Interviewer: The target is a DksA C4-type domain-containing protein from Desulfovibrionaceae.

Target sequence: MSKKNLHATNFRKVLELFHDGRERDAESLLRIIQEDYLNMYEENKELRSQIKEVAEILDLAECMEFDGQKYWIDEDNEKTGPYCQVCYDRDGVLIRLQERAKHWECYSCQNLFVKMSTGNIIHKSRPKKESKPLLRLFS

Starting minibinder: SREEERRLFRWLRSAVEEDVEVLQYALERIREYRREAAEGRSGGEEMLDALNEIARVLRRAFPELQ

A model of the two together, with the target as the first chain:
Amino acid sequence: MSKKNLHATNFRKVLELFHDGRERDAESLLRIIQEDYLNMYEENKELRSQIKEVAEILDLAECMEFDGQKYWIDEDNEKTGPYCQVCYDRDGVLIRLQERAKHWECYSCQNLFVKMSTGNIIHKSRPKKESKPLLRLFS
Amino acid sequence: SREEERRLFRWLRSAVEEDVEVLQYALERIREYRREAAEGRSGGEEMLDALNEIARVLRRAFPELQ
């Protein structure tokens, strides 16, 4: 049952009570309906915010790869990065590492990452998610 | 009737609360994994594995995300 149909039914009953001369009963029901609308609005607003936060975290993670030291984002067969593992694991924030002669450096947490041979990274054994299945929580 | 209306309102509020509980579970699990990573016990591949597992749980709980 859609929420619109439920609210329409309740409002019709308020009008019926007014028509029957039961004005106090109509007013009481209207206040209940108003309070339920406000509660649902606040809960819906909070829920949508939480869904958006979780969706962004999870959609990003599906595009991420870990090379044993650093994160990369792989979209449409293009890798971007690298990104700091410490900042992402700790705070969920992607900070692009800055390349130096012998290291990669995170200017946010100031960790250093040693340059590694790219040919020695073992790709994960689990199947890579096909296509771009972003978690779409917003409709 | 008035009792049927109150029951429907209570059911609607309960459904929203269940959705909040599932989402709060996901957020608590993410925070737990981040705390473990900050303590040096996990991270990297384990973090991505954990996040993908949570995504599977949410897709099951909210079929409209398919």
């Amino acid at each position: 049952m859609s929420k619109k149909n439920l609210h329409a039914t309740n409002f019709r009953k308020v009008l019926e009570l007014f028509h029957d001369g039961r004005e106090r009963d109509a007013e009481s029901l209207l206040r209940i309906i108003q309070e339920d609308y406000l509660n649902m609005y606040e809960e819906n607003k909070e829920l949508r915010s939480q869904i958006k936060e979780v969706a962004e975290i999870l959609d990003l993670a599906e595009c991420m790869e870990f090379d044993g030291q650093k994160y990369w984002i792989d979209e449409d067969n293009e890798k971007t990065g690298p990104y700091c593992q410490v900042c992402y694991d700790r705070d969920g924030v992607l900070i692009r590492l800055q390349e130096r002669a012998k290291h990669w450096e995170c200017y946010s947490c100031q960790n250093l990452f040693v340059k590694m041979s790219t040919g020695n990274i073992i790709h994960k054994s689990r199947p890579k998610k096909e296509s771009k299945p972003l978690l779409r929580l917003f409709s | 009737s008035r009792e049927e209306e109150r029951r429907l309102f209570r059911w609607l509020r309960s459904a929203v609360e269940e959705d909040v509980e599932v989402l709060q579970y996901a957020l608590e699990r993410i925070r737990e994994y981040r705390r473990e990573a900050a303590e040096g016990r996990s991270g990297g591949e384990e973090m991505l594995d954990a996040l993908n597992e949570i995504a599977r749980v949410l897709r099951r709980a909210f079929p409209e995300l398919q």

Designer: All structures and binding effects here are computed predictions, and none is an experimental measurement.

Interviewer: What does M47W, in the binder's third helix, do?

Designer: Predicted affinity falls. The binder's Met47 rests against the target's Asp89, and with tryptophan there the mutant has no reliable modelled placement. A flexible side chain probably fits where a large, rigid ring cannot. The starting design remains the template, the best design so far, on which each mutant is built.

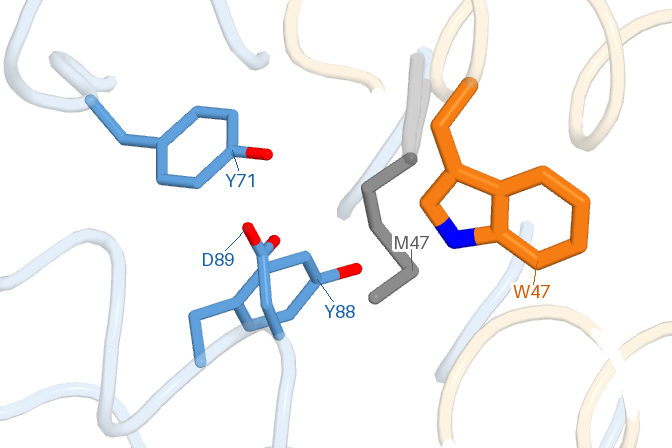
M47W beside target Tyr71, Tyr88 and Asp89, with the old side chain gray, the new one orange and target residues blue. Each close-up shows one of several predicted models, with close polar atoms joined by dashes; the text counts only contacts that most of the models share.

Interviewer: And E45S, in the same helix?

Designer: Predicted affinity is about level, so the template stays. The binder's Glu45 lies against target Lys124, whereas serine only grazes target Phe66. Elsewhere, binder Arg13 gains a salt bridge to target Asp36 and binder Ile54 loses contact with target Leu58. The glutamate appears dispensable.

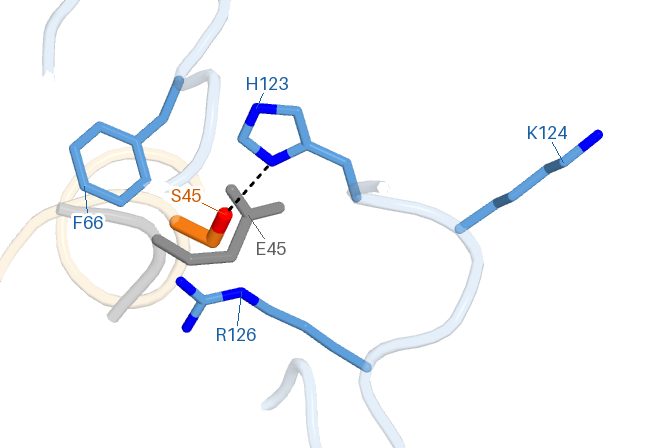
E45S with target Phe66, His123, Lys124 and Arg126.

Interviewer: What about L48V, a turn further along?

Designer: That is a predicted loss. The binder's Leu48 nestles against target Met64, Glu65 and Tyr71, and the valine mutant cannot be placed with confidence. Valine is also hydrophobic, but it is shorter and branches near the backbone, so it probably cannot reach across this patch.

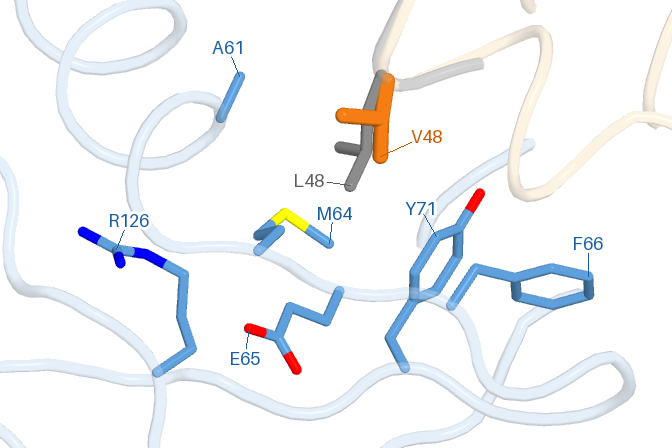
L48V with target Met64, Glu65, Phe66 and Tyr71.

Interviewer: How does V16I+R59E, in the first and third helices, fare?

Designer: It makes little predicted difference and is not kept. Binder Val16 has no consistent contact, while binder Arg59 forms a salt bridge with target Glu62, hydrogen-bonds to the backbone of target Pro133 and touches target Leu135. It also sits near the like charge of target Lys129, so reversing it might trade one attraction for another. The mutant's placement is too uncertain to confirm that.

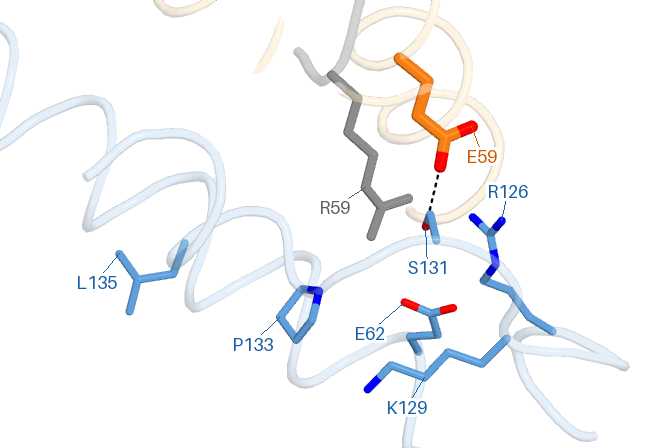
R59E with target Glu62, Lys129, Pro133 and Leu135.

Interviewer: What comes of E4S+F9Y, both in the first helix?

Designer: A predicted gain, and this mutant becomes the template. The contacts do not explain it. Binder position 4 has no lasting contact before or after, and binder Phe9 merely brushes target His7, while tyrosine finds no regular partner. Neither change can be credited alone.

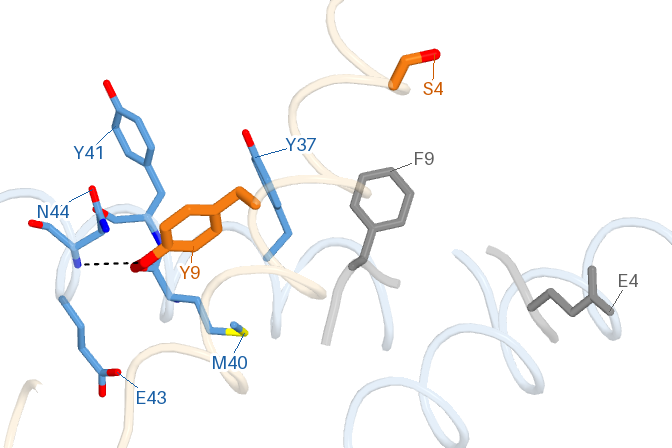
E4S+F9Y with target Tyr37, Met40, Tyr41, Glu43 and Asn44.

Interviewer: Then what does Y9G do at that same position?

Designer: Predicted affinity falls, so tyrosine stays. The binder's Tyr9 has no stable contact to lose, yet the mutant lacks a dependable pose. Glycine makes the backbone more flexible and removes side-chain packing, so it may destabilize the first helix itself.

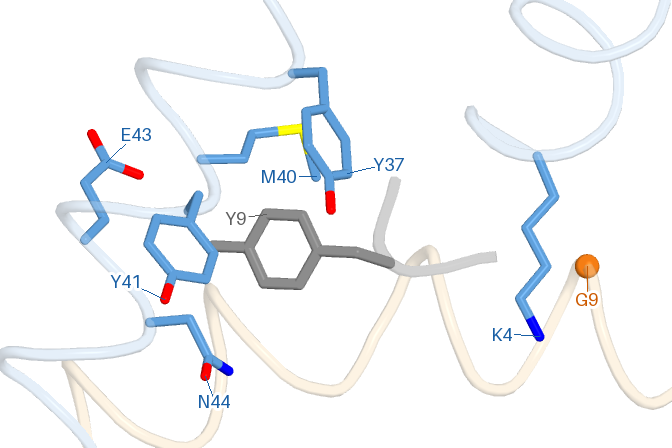
Y9G with target Tyr37, Met40, Tyr41 and Asn44.

Interviewer: How about E45Q+N52H, in the third helix?

Designer: Predicted affinity rises, and both changes join the template. Binder position 45 skims target Phe66 either way. Binder Asn52 only grazes target Ala61 and Glu62, but histidine settles against that alanine and hydrogen-bonds to its backbone. A ring that can both pack and donate a hydrogen bond plausibly helps, although the binder also shifts and neither change is tested alone.

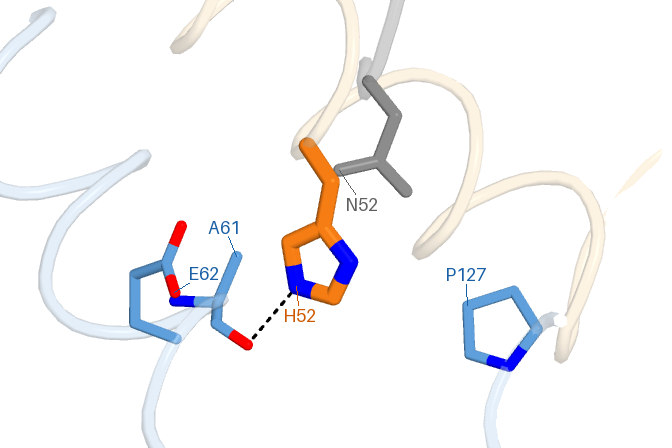
N52H with target Ala61, Glu62 and Pro127.

Interviewer: What happens with R31Y+M47Y, in the second and third helices?

Designer: There is a large predicted loss. In the template, binder Arg31 lightly touches target Glu53 and binder Met47 lies on target Asp89; the mutant has no trustworthy placement. Together with M47W, this suggests that aromatic rings suit binder position 47 poorly, though R31Y may share the blame.

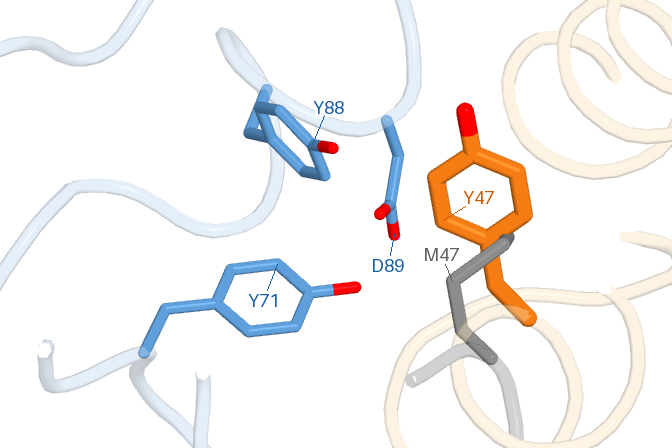
M47Y with target Tyr71, Tyr88 and Asp89.

Interviewer: And L48A+R56I, both in the third helix?

Designer: Predicted affinity falls sharply, and no pose is reliable. Binder Arg56 has no persistent contact in this template, whereas binder Leu48 still covers target Met64, Glu65 and Tyr71. Alanine would leave much of that surface bare. That reading agrees with L48V, but an effect of R56I cannot be excluded.

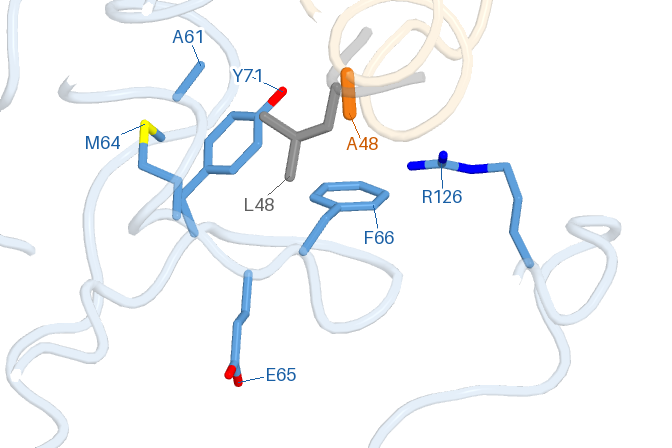
L48A with target Met64, Glu65, Phe66 and Tyr71.

Interviewer: What does L51Y+A55S do further along that helix?

Designer: It brings a predicted loss. Binder Leu51 sits among target Ile57, Leu58, Ala61 and Tyr88, and tyrosine keeps all but the isoleucine. Binder Ala55 rests on target Leu58, while serine only skims it and target Glu62. The binder shifts, and its second helix loses contacts with target Val54, Ile57 and the Tyr88 backbone. Added bulk and polarity probably disturb a close, largely hydrophobic fit.

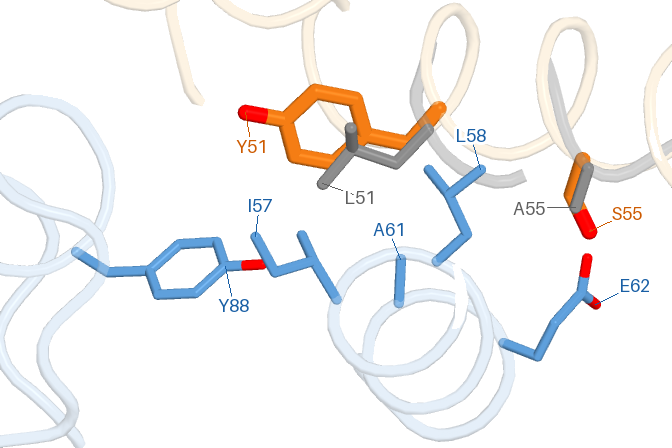
L51Y+A55S with target Ile57, Leu58, Ala61, Glu62 and Tyr88.

Interviewer: Back in the first helix, what about L8E+Y9I?

Designer: Predicted affinity hardly moves, and the template is retained. Neither binder position holds a regular contact before or after, which may be why such different side chains are tolerated. The pose does shift, parting binder Leu23 from target Val54.

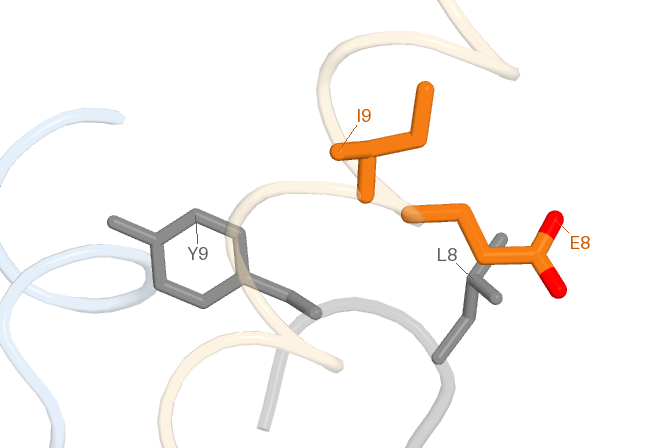
L8E+Y9I, with no target residue near enough to draw.

Interviewer: What is the result of E5T+S42L?

Designer: A predicted gain, making this the new template. Binder position 5, in the first helix, has no consistent contact as either residue. In the loop before the third helix, binder Ser42 has none either, and leucine just brushes target Asp89. So faint a contact explains little, and the credit cannot be divided.

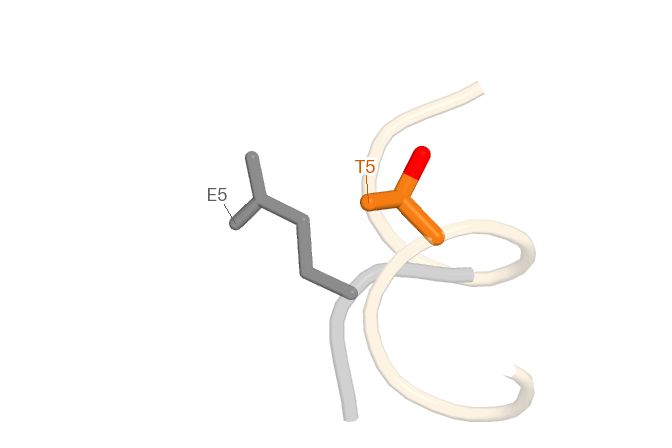
E5T, with no target residue within drawing distance.

Interviewer: How does R34Q+A55L, in the second and third helices, turn out?

Designer: Predicted affinity falls steeply. Binder Arg34 hydrogen-bonds to the backbone of target Tyr88 and lies along that residue and target Arg90, Asp91 and Gly92. Binder Ala55 fits against target Leu58. Glutamine may be too short for the first role and leucine too bulky for the second, but the mutant has no dependable pose, and either could be responsible.

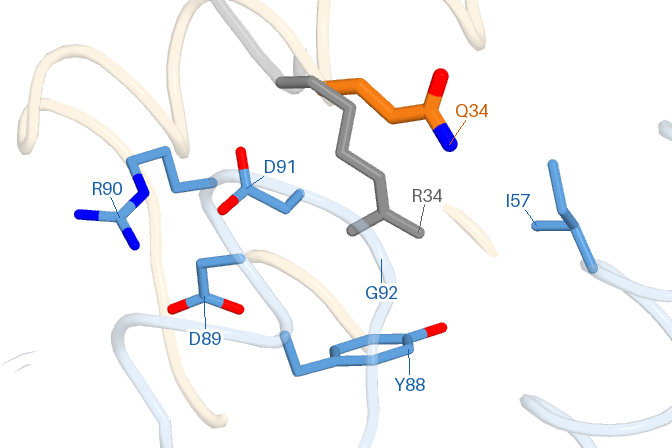
R34Q with target Tyr88, Asp89, Arg90, Asp91 and Gly92.

Interviewer: And R13V alone, in the first helix?

Designer: That gives a large predicted gain and becomes the template. Binder Arg13 has no stable partner by this stage, but valine packs against target Ile51 and the binder repositions. The backbone of binder Ser1 now hydrogen-bonds to target Glu75, binder Ser4 bonds to target Asp59, and binder Thr5 meets target Ala55.

In exchange, binder Val20 leaves target Leu47, binder Leu51 leaves target Leu58, and binder Arg31 loses a salt bridge to target Glu53. My inference is that a compact hydrophobic residue, in place of a long charged one, lets the first helix lie along the target's helix.

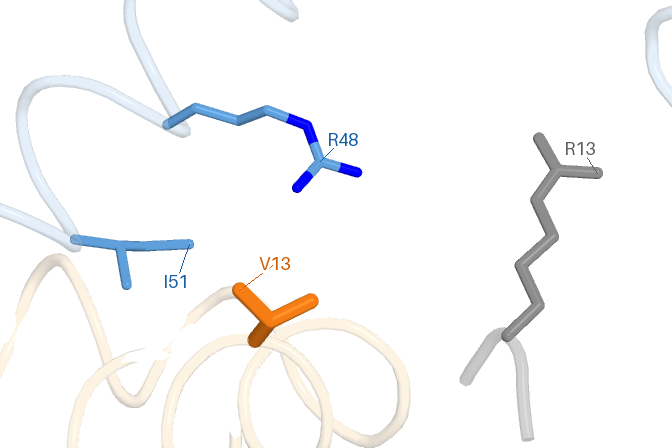
R13V with target Arg48 and Ile51.

Interviewer: What does T5E+V13R, which restores two starting residues, do?

Designer: The predicted loss is large. Binder Thr5 touches target Ala55, Glu56 and Asp59, hydrogen-bonding to the aspartate through both backbone and side chain, and binder Val13 covers target Ile51. Neither replacement holds a contact. The pose shifts, recovering some older packing but losing the hydrogen bonds from binder Ser1 and Ser4. This fits the R13V result, though glutamate may add to the cost.

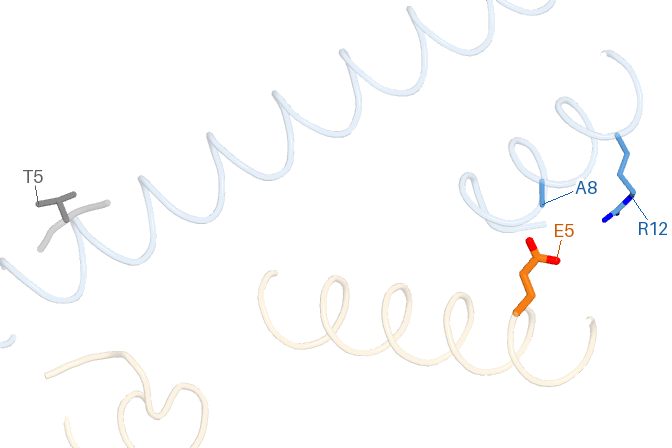
T5E with target Ala8 and Arg12.

Interviewer: How about I30Y+E46A, in the second and third helices?

Designer: Predicted affinity falls a long way. Binder Ile30 rests on target Ile57, and tyrosine reaches target Val54 as well. Binder Glu46 grazes target Arg126, a touch that alanine loses. The binder moves, and its first helix finds target Phe11, Leu15 and Ile33 while binder Ser1, Ser4 and Thr5 lose contacts. The larger ring may force that rearrangement, although it is not tested alone. More local contact need not improve the whole interface.

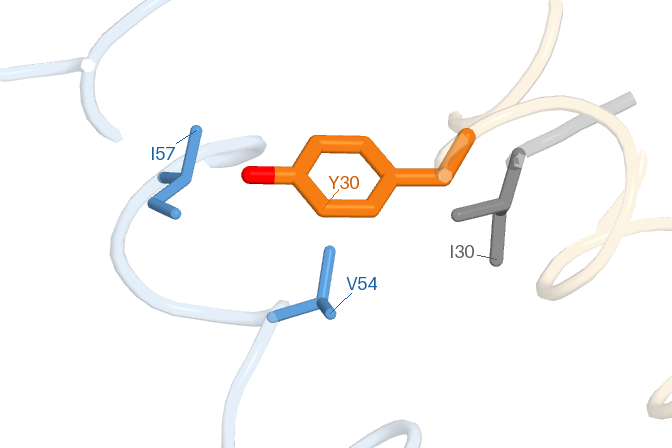
I30Y with target Val54 and Ile57.

Interviewer: What happens with T5D by itself?

Designer: It causes a large predicted loss. Binder Thr5 donates a hydrogen bond from its hydroxyl to target Asp59. Aspartate cannot, and it would put negative charge beside target Glu56 and Asp59, which probably repel it. It ends up just grazing target Tyr37 in a shifted pose, and binder Ser1, Ser4 and Leu8 lose contacts too.

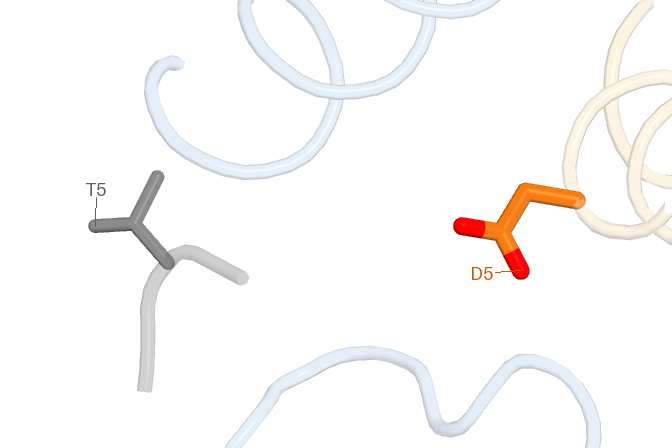
T5D, with no target residue close enough to show.

Interviewer: And L8A+L12S, also in the first helix?

Designer: Predicted affinity falls. Binder Leu8 lies against target Ala55, Leu58 and Asp59, and binder Leu12 against target Ile51, Val54 and Ala55. Neither smaller residue keeps a contact, and the pose shifts. The leucines probably anchor the helix, though their shares are unknown. Position 8 accepted glutamate in L8E+Y9I, when it had no contact, so tolerance seems to depend on the pose.

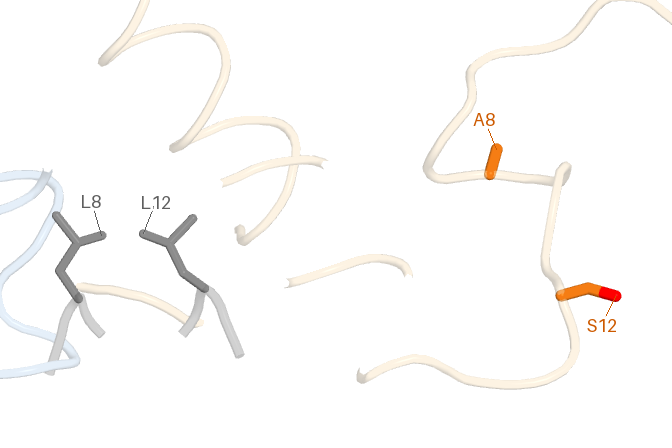
L8A+L12S, with no target residue near enough to include.

Interviewer: What does L58I, in the binder's third helix, do?

Designer: It is a predicted loss, so the template stands. The binder's Leu58 only skims the target's Leu58, while isoleucine packs against target Leu135. The binder shifts, gaining second-helix contacts but losing the hydrogen bonds from its Ser1 and Ser4. Branching nearer the backbone may alter how its helices pack together, though the local contacts do not settle the cause.

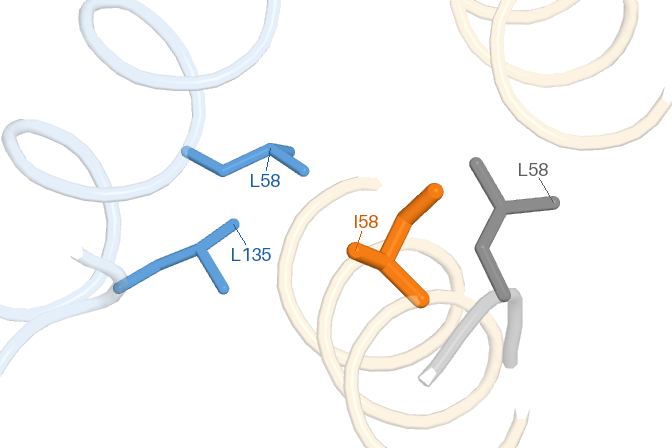
L58I with target Leu58 and Leu135.

Interviewer: Which design is best overall?

Designer: The one carrying E4S+E5T+F9Y+R13V+S42L+E45Q+N52H. It shows a large predicted gain over the start, and its interface is modelled with confidence.

Final sequence: SRESTRRLYRWLVSAVEEDVEVLQYALERIREYRREAAEGRLGGQEMLDALHEIARVLRRAFPELQ

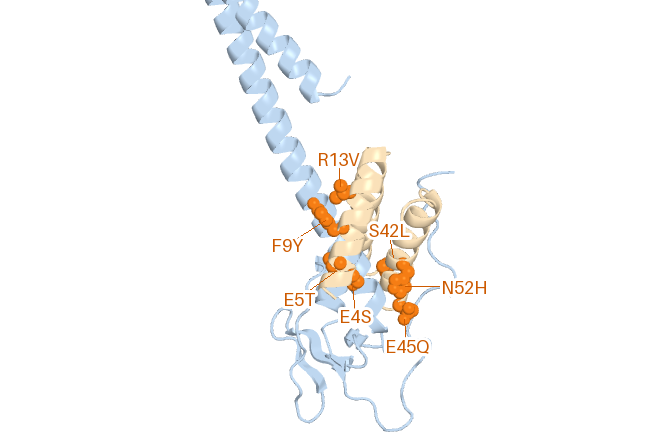
The whole final complex, with the target pale blue, the binder pale orange and side chains that differ from the start as orange spheres.

Interviewer: So what does this target want from a binder?

Designer: The predictions favor aliphatic side chains along the target helix bearing Ile51, Val54, Ala55, Ile57 and Leu58. The binder supplies Leu8, Leu12 and a compact Val13 from its first helix, with Leu23, Leu27, Ile30 and Leu51 alongside. Beside target Asp59, they favor small, neutral hydrogen-bond donors, namely binder Ser4 and especially Thr5.

Around target Met64, Tyr71, Tyr88 and Asp89, they favor a full-length leucine at binder position 48 and a flexible methionine at 47. Binder Arg34 and His52 add hydrogen bonds to the target backbone, although the evidence for each comes from paired changes.

They argue against an acid at binder position 5, glycine at 9, arginine at 13, isoleucine at 58, an aromatic ring at 47 and a shorter side chain at 48. Less directly, they also discourage shrinking binder Leu8 and Leu12, putting tyrosine at 30 or 51, and replacing the binder's small Ala55.